The starting design was a helical minibinder of 93 residues, set against a Pseudomonadota protein containing an antitoxin Xre/MbcA/ParS-like toxin-binding domain. Every structure here was modelled, and every effect on binding came from a calculation rather than an experiment.

The target: MQFATVQPVLARSDLPVITDEEAAALARTTVNLFRGWELTDAEARTLLGDMAQRTWARWKTGDIGRIDRDLRARMAILMGIHKALRYLFADPARGYAWIRKPNAAFAGRSALDVMLRGEITDLIDLRAYLDAERGAW

The starting binder: NEELVKYVKNNFEQIKDLLEFYIAIFKESGKEELAEEAKEFIEKMEKEVKRYLKKAEKDEDSEEDAEKVLELIFKAFMKFDREVEEVRRKRSQ

In silico complex, binder last:
């Protein structure tokens, strides 16, 4: 009972190529996004592919080290989610609240619950859902 | 009112950082004019945020100023999001 054909999984070839300079800027943006979403450290680390606690602590102080391909892809998808929410909700606070609300589209789970499953495909599915909602306008 | 101040600050910081990411993309793609335009918009947003915060600090009626600032931030985001998506599309060809 999968609805993959109804919510097309964006082909991974559509994920943007991120250079080293772009990745550093993306990491700083992600830290601030998660602060705005009021994520706990554990939640933030989960969304970033089980990032080590010490690495996350350094990111929060602006100390951005090397960023591998999987992490770049995760952050690029998270930025897509962020962008979609900014288009859908003129008031950013409503978008921030929306990610925590139970949602029938997710079998009663919130968007944050979907993301906290920790798989990159969960992030892709949420982005695709939001892009479809944005396009329905 | 403290809640509104927090939201304006968070909104500005998030979009500023996102635009700085876009600036990195513009520079890596040889789009220096777009990078400079984005920097100018960040400076404009910062000035308007400052103006709003000064009114809010003086306990003046500042809700209309907050709305204006948030609209400016969103318009900047839309403009440069469109530009960066076009740049990235061409890079993946």
């Amino acid at each position: 009972m999968q609805f993959a054909t109804v919510q097309p999984v964006l082909a991974r070839s559509d994920l943007p190529v991120i250079t080293d300079e772009e990745a550093a800027a993306l990491a700083r943006t992600t830290v601030n996004l998660f602060r705005g979403w009021e994520l706990t450290d554990a939640e933030a680390r989960t969304l970033l592919g089980d990032m080590a606690q010490r690495t996350w602590a350094r990111w929060k102080t602006g100390d951005i080290g090397r960023i591998d391909r999987d992490l770049r892809a995760r952050m690029a998808i998270l930025m897509g989610i962020h962008k979609a929410l900014r288009y859908l909700f003129a008031d950013p606070a409503r978008g921030y609240a929306w990610i925590r609300k139970p949602n029938a589209a997710f079998a009663g789970r919130s968007a944050l619950d979907v993301m906290l499953r920790g798989e990159i495909t969960d992030l892709i599915d949420l982005r695709a859902y939001l892009d479809a909602e944005r396009g329905a306008w | 009112n403290e809640e509104l101040v927090k939201y304006v600050k968070n909104n500005f910081e998030q979009i500023k950082d996102l635009l700085e990411f876009y600036i990195a993309i513009f520079k890596e793609s040889g789009k220096e004019e777009l990078a400079e335009e984005a920097k100018e918009f960040i400076e404009k947003m910062e000035k308007e945020v400052k103006r709003y915060l000064k009114k809010a600090e003086k306990d003046e009626d500042s809700e209309e100023d907050a709305e204006k600032v948030l609209e400016l931030i969103f318009k900047a985001f839309m403009k440069f999001d469109r530009e960066v998506e076009e740049v990235r599309r061409k890079r993946s060809q």

The binder leaned on the target with its first and third helices. Along helix 1, its F21 lay against the target's E22, A25 and L26, its D17 and L18 rested on T29, and its N11 and Q14 hydrogen-bonded to R86 and Y96, respectively. From helix 3, the binder's F77 and M78 met the target's Y87, its D81 and E85 formed salt bridges with K83, and its R91 formed one with E22.

Each round made replacements in the binder and compared the result with the parent, meaning the best design up to then.

## Round 1: Y22W and E85Q

With Y22W and E85Q in the binder, the complex was predicted to be far less stable, and no reliable pose emerged. The binder's Y22 had only grazed the target's K83, while its E85 had formed a salt bridge with that lysine. Glutamine gave up the charge and tryptophan added bulk, so either could have been responsible. The starting design remained the parent.

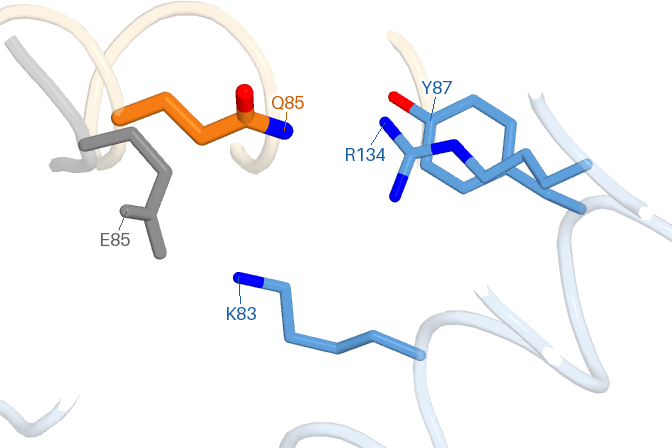
E85Q near the target's K83, Y87 and R134, with the old side chain in gray, the new one in orange and target residues in blue. In every panel, a dashed line is a polar contact in that particular model; the text follows the consensus of the predictions, so the two can differ.

## Round 2: D17A

The calculation placed D17A above the parent, and it was carried forward. On helix 1, the aspartate had touched the target's T29 and N32, with a backbone hydrogen bond to T29 and a further hydrogen bond to N32. Alanine kept all but that last bond. Perhaps the bond had not repaid the cost of pulling a charged group partly out of water.

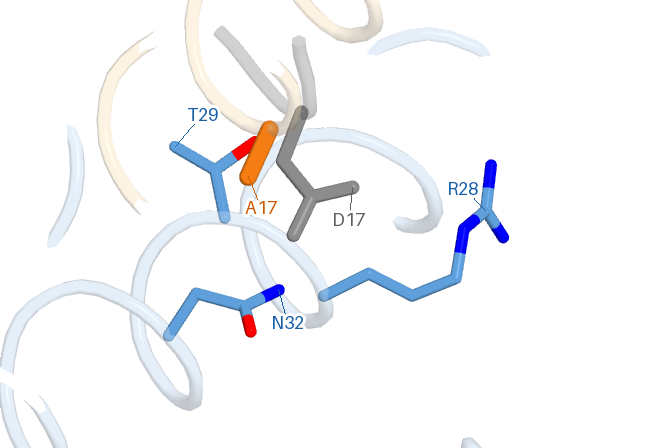
D17A beside the target's R28, T29 and N32.

## Round 3: Q14S

For Q14S, the predicted binding outlook was negative, and the parent stood. In this parent, the glutamine lay against the target's L33 and hydrogen-bonded to its backbone. Serine merely brushed N32, L33, H82 and Y96, apparently too short to do the same job. New contacts elsewhere, including the binder's N10 against the target's Y96, did not make up the difference.

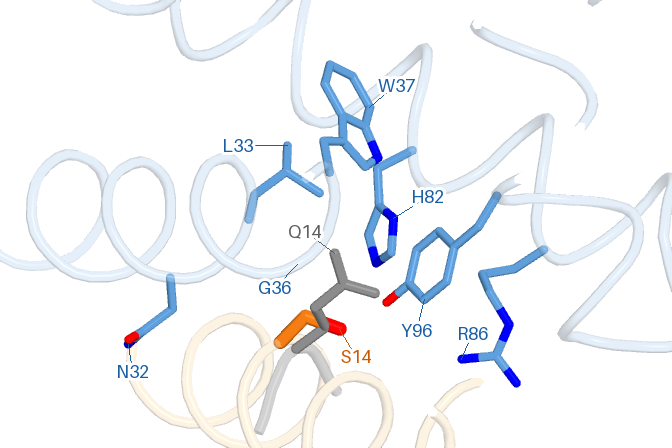
Q14S among the target's N32, L33, H82, R86 and Y96.

## Round 4: A17H

Following A17H, the target was expected to be bound less well, so alanine stayed. Histidine made the same backbone hydrogen bond to the target's T29 and still touched T29 and N32. The contacts therefore offered no explanation, though a ring may be awkward where a methyl group suffices.

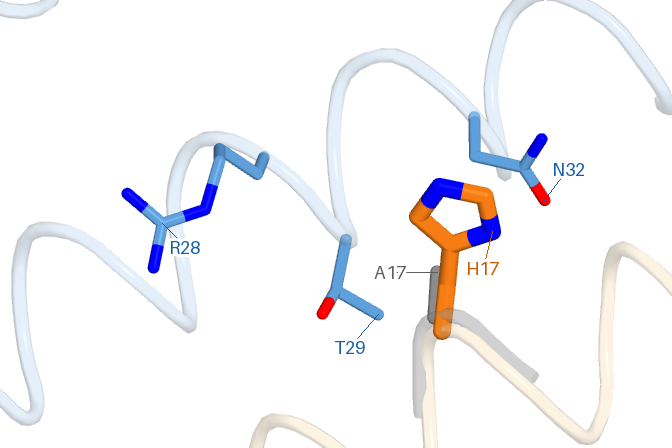
A17H with the target's R28, T29 and N32.

## Round 5: Y7Q and L18I

Together, Y7Q and L18I were expected to leave the complex about as strong as before, and neither was adopted. The binder's position 7 traded contact with the target's A93 for a hydrogen bond to D91, and position 18 moved from T29 to H82. The binder's Q14 also lost its bond to the target's L33 backbone. A level result could have meant two neutral replacements or two that cancelled.

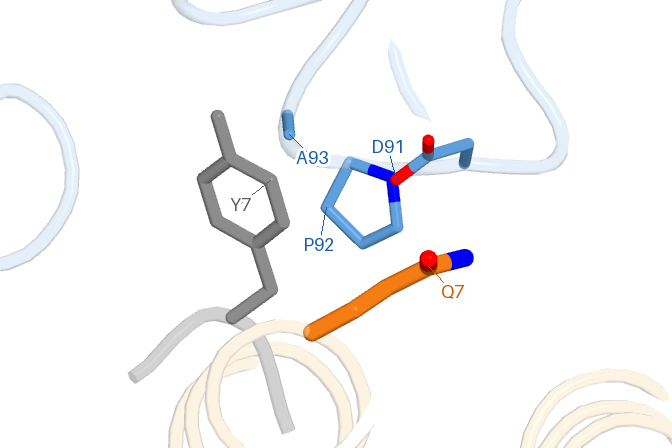
Y7Q near the target's D91, P92 and A93.

## Round 6: L18I

Given L18I alone, the modelled complex was less stable, and leucine was retained. The leucine had rested on the target's T29, whereas isoleucine touched M79 and H82. Both are hydrophobic, but isoleucine branches closer to the backbone, and that shape seemed to fit less well. This also suggested that Y7Q had offset a loss in the previous round.

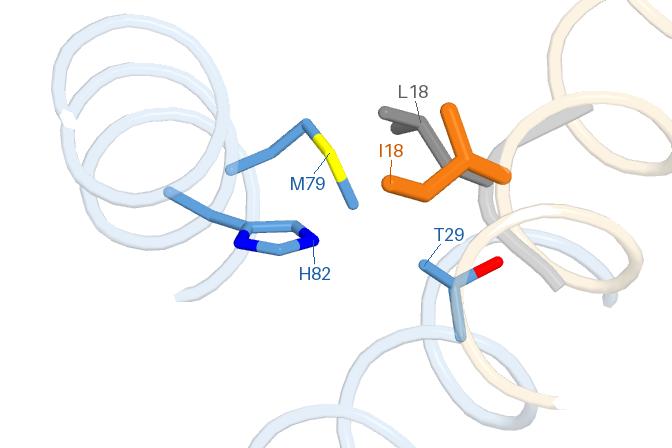
L18I among the target's T29, M79 and H82.

## Round 7: F21I

The computed ranking put F21I far below the parent, with no dependable pose, and it was dropped. The phenylalanine had spread across the target's E22, A25 and L26. A smaller, branched side chain probably could not cover the same surface as the flat ring, so hydrophobicity alone did not appear to be enough.

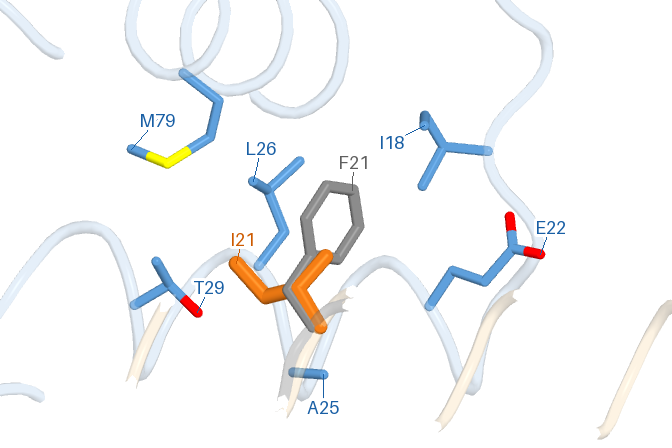
F21I, overlaid on the parent's pose, with the target's E22, A25, L26 and M79.

## Round 8: R91D

The modelled outlook for R91D was strongly negative. No convincing pose was found, and the parent was kept. Near the end of helix 3, the arginine had formed a salt bridge with the target's E22. Aspartate removed that attraction and would have presented a negative charge to a glutamate, a plausible cause of so large an effect.

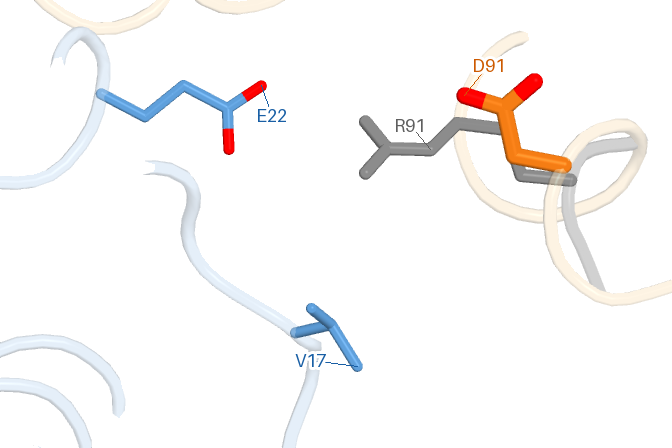
R91D, overlaid on the parent's pose, near the target's V17 and E22.

## Round 9: Y7Q and A17N

After Y7Q and A17N, the target was predicted to be held less well, and the pair was set aside. The binder's Q7 touched the target's A93, as tyrosine had. Its N17 kept the backbone bond to T29 and the contact with N32, but no longer nestled against T29, and its Q14 lost the bond to L33. This fitted a preference for alanine at 17, though the round did not separate the two replacements.

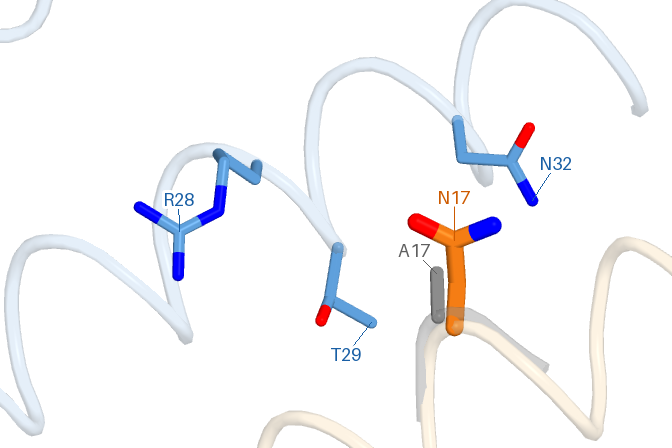
A17N beside the target's R28, T29 and N32.

## Round 10: Y7E and E85R

Y7E with E85R was expected to weaken the complex greatly, and the variant, which had no trustworthy pose, was discarded. Glutamate replaced a ring that had touched the target's A93, close to its acidic D91. Arginine replaced a salt-bridge partner of the target's K83. Each could have brought like charges together, so neither could be singled out.

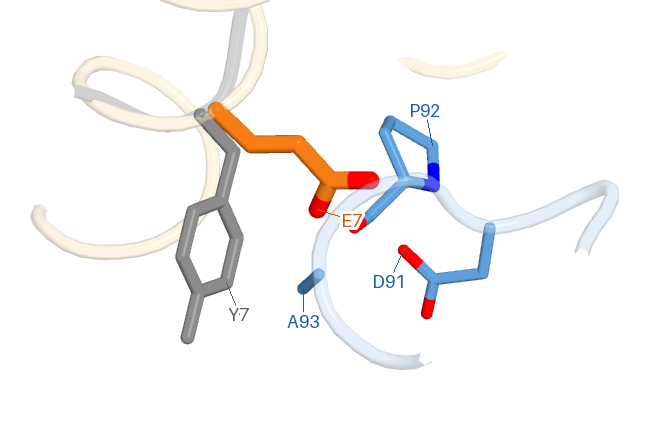
Y7E, overlaid on the parent's pose, near the target's D91, P92 and A93.

## Round 11: E20A and F21M

Once the binder acquired E20A and F21M, the predicted complex was much less stable and could not be posed with confidence. The parent stayed. Its E20 had hardly reached the target's A25, while its F21 covered E22, A25 and L26. Losing the ring was the likelier cause, given round 7, but methionine was never tried alone.

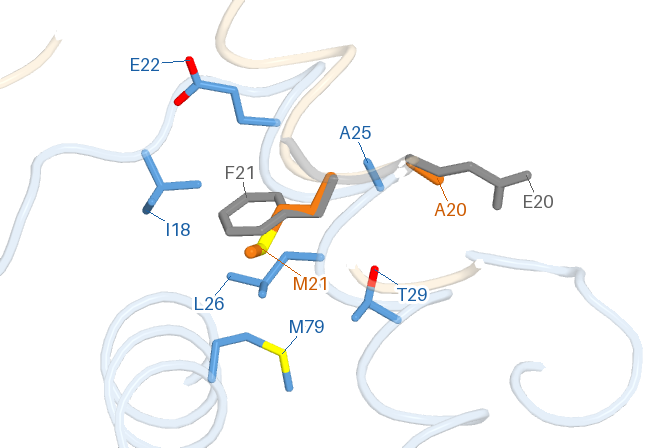
F21M and E20A, overlaid on the parent's pose, with the target's E22, A25, L26 and T29.

## Round 12: R88D

The calculation ranked R88D below the parent, so it was not kept. In this parent, the arginine on helix 3 sat near the target's K83, positive beside positive. Aspartate might have seemed a remedy, but it made no lasting contact with the target. The contacts did not explain the decline, and reversing the charge evidently offered no benefit.

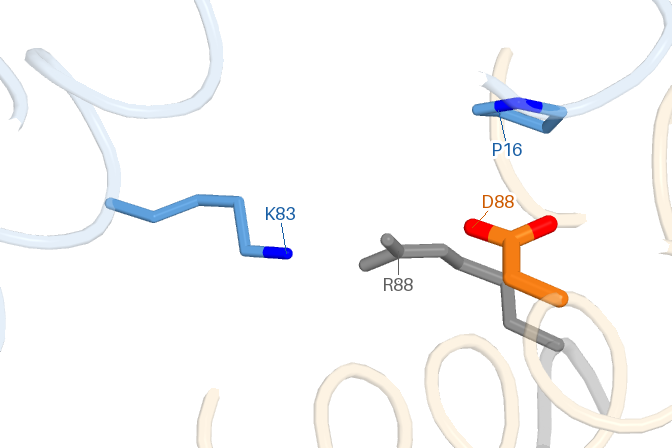
R88D near the target's P16 and K83.

## Round 13: Y7Q

For Y7Q alone, the computed outlook was positive, and this variant became the parent. Glutamine lay against the target's A93 just as tyrosine had, so the contacts did not account for the gain. The result did suggest that L18I and A17N had been the liabilities in rounds 5 and 9.

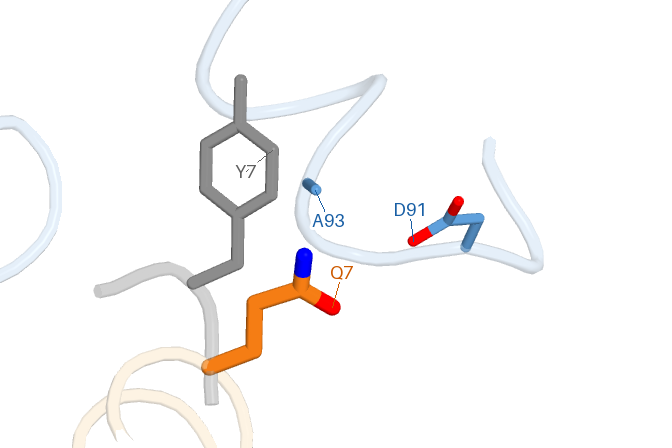
Y7Q beside the target's D91 and A93.

## Round 14: Q14S and E28Q

Following Q14S and E28Q, the target was expected to be bound far more weakly, and both were dropped. The binder's Q14 had lain against the target's L33, H82 and Y96, hydrogen-bonding to Y96 and the L33 backbone. Serine bonded to H82 and Y96 but lost L33 and the close fit. The binder's position 28 shifted from T19 and E22 to E21 and E22, and its Q7 gained a bond to D91. Serine had already fared poorly alone, but the share due to E28Q was unknown.

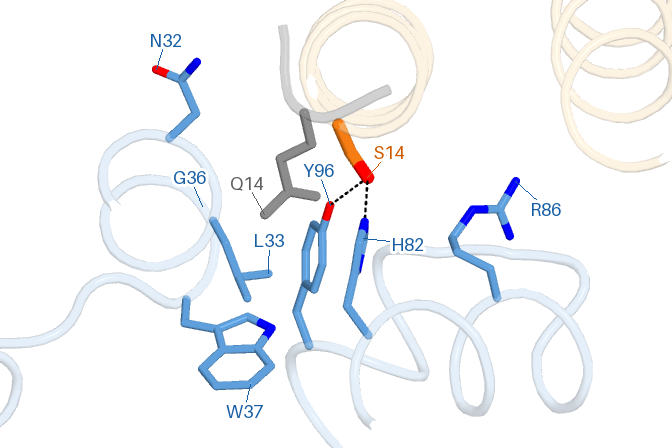
Q14S with the target's L33, H82, R86 and Y96.

## Round 15: A24E

A24E was predicted to weaken the complex, and the parent stood. The alanine had touched the target's E22. Glutamate reached A25 as well, and the binder's Q7 gained a hydrogen bond to the target's D91. However, the new negative charge lay near the target's acidic E21 and E22, which may have outweighed those additions.

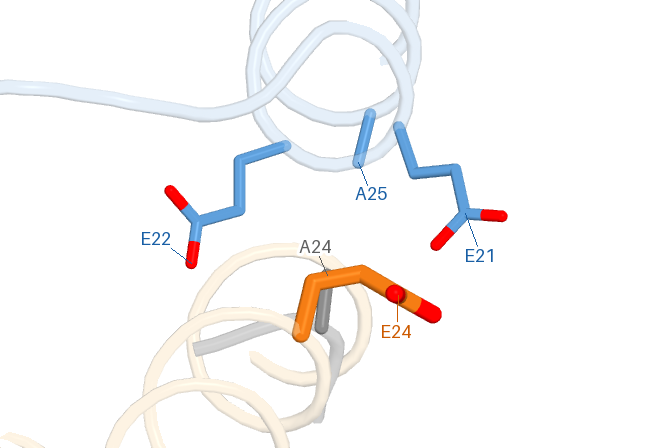
A24E facing the target's E21, E22 and A25.

## Round 16: I25V and R88F

With I25V and R88F, the modelled complex was more stable, and both were carried forward. Valine kept isoleucine's contact with the target's E22. The binder's R88 had no steady partner in this parent, whereas phenylalanine settled on the target's P16, and aromatic rings often pair well with proline. Elsewhere, the binder's Q7, N10 and F74 gained contacts with D91, Y96 and Y87, respectively. The new ring was an appealing explanation, but neither replacement was tested alone.

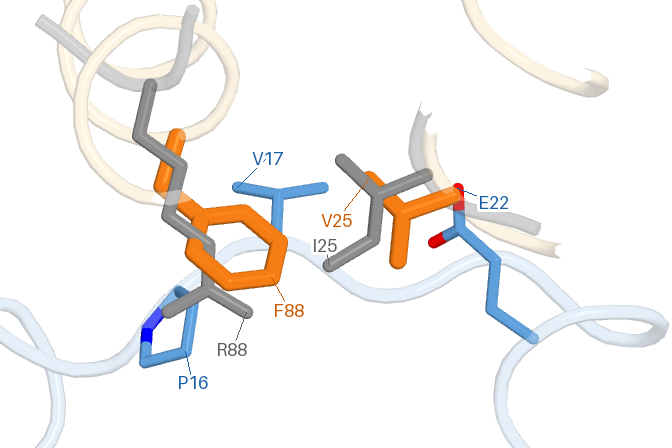
R88F and I25V with the target's P16, V17 and E22.

## Round 17: A24E and F74Q

The calculation placed A24E with F74Q above the parent, and the pair was adopted. On helix 3, F74 had rested on the target's R86 and Y87, and glutamine instead hydrogen-bonded to both the side chain and backbone of R86. The binder's E24 touched the target's E21, E22 and A25, despite sharing a charge with E21. Its L18 and F21 both reached M79, while its E28 lost a bond to T19. Since A24E alone had hurt an earlier parent, F74Q was the likelier contributor, although it was never isolated.

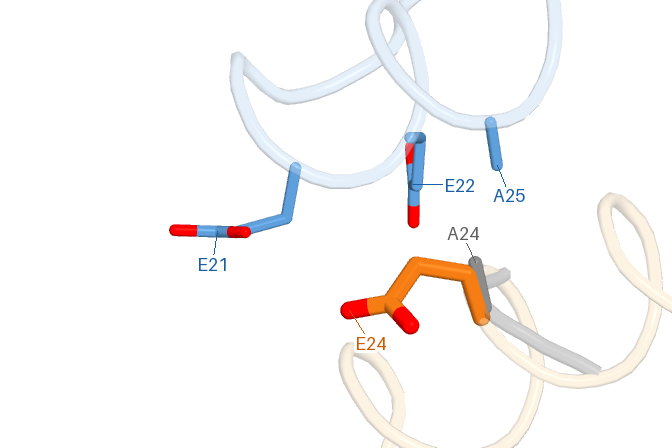
A24E beside the target's E21, E22 and A25.

## Round 18: A17N and L18I

For A17N with L18I, the predicted outlook was sharply negative, and the parent was retained. The binder shifted on the target. Its position 17 left T29 and N32 to hydrogen-bond with K83, and its position 18 left T29 and M79 for L26. The binder's K6, Q7 and Q14 lost their links to E38, A93 and the L33 backbone, respectively. The original alanine and leucine had probably helped hold helix 1 in register.

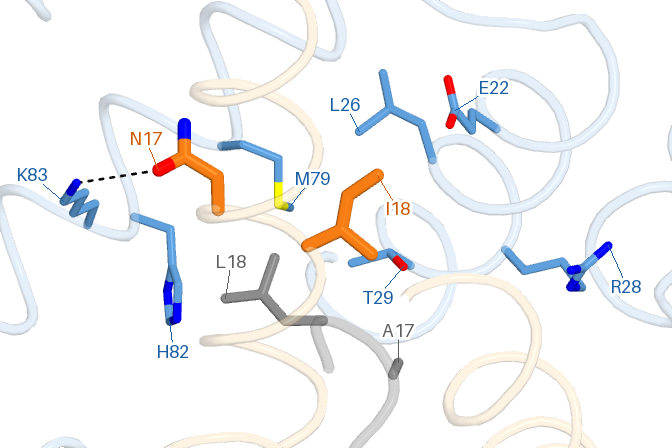
L18I and A17N among the target's L26, T29, M79 and K83.

## What the predictions favored

The best design came from round 17. It carried Y7Q, D17A, A24E, I25V, F74Q and R88F, had a confidently modelled interface, and was predicted to bind far better than the start.

The final binder: NEELVKQVKNNFEQIKALLEFYIEVFKESGKEELAEEAKEFIEKMEKEVKRYLKKAEKDEDSEEDAEKVLELIQKAFMKFDREVEEVFRKRSQ

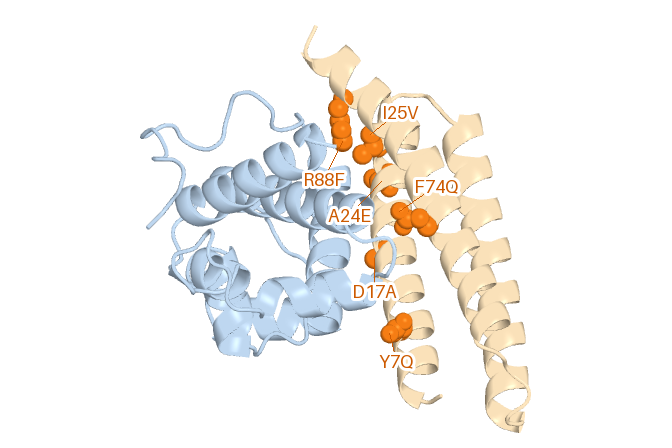
The final complex, with the target in pale blue, the binder in pale orange and the side chains changed from the start as orange spheres.

On the binder's helix 1, the predictions favored an aromatic ring at 21 over the target's E22, A25, L26 and M79, with a small alanine at 17 and a leucine at 18 against T29. They favored glutamine at 14, long enough to reach the target's L33 backbone and Y96, and glutamine over tyrosine at 7.

On helix 3, they favored a positive arginine at 91 facing the target's E22. The binder's F77 and M78 against Y87, and its acidic D81 and E85 beside K83, persisted in the final model, though none was tested singly. Phenylalanine at 88 against the target's P16 and glutamine at 74 against R86 were supported only as members of pairs.

The changes to avoid, by these predictions, were losing the ring at 21, shortening 14, enlarging 17, putting isoleucine at 18, and placing aspartate at 88 or 91. Glutamate at 24 survived only in company, so extra negative charge near the target's E21 and E22 still deserved caution.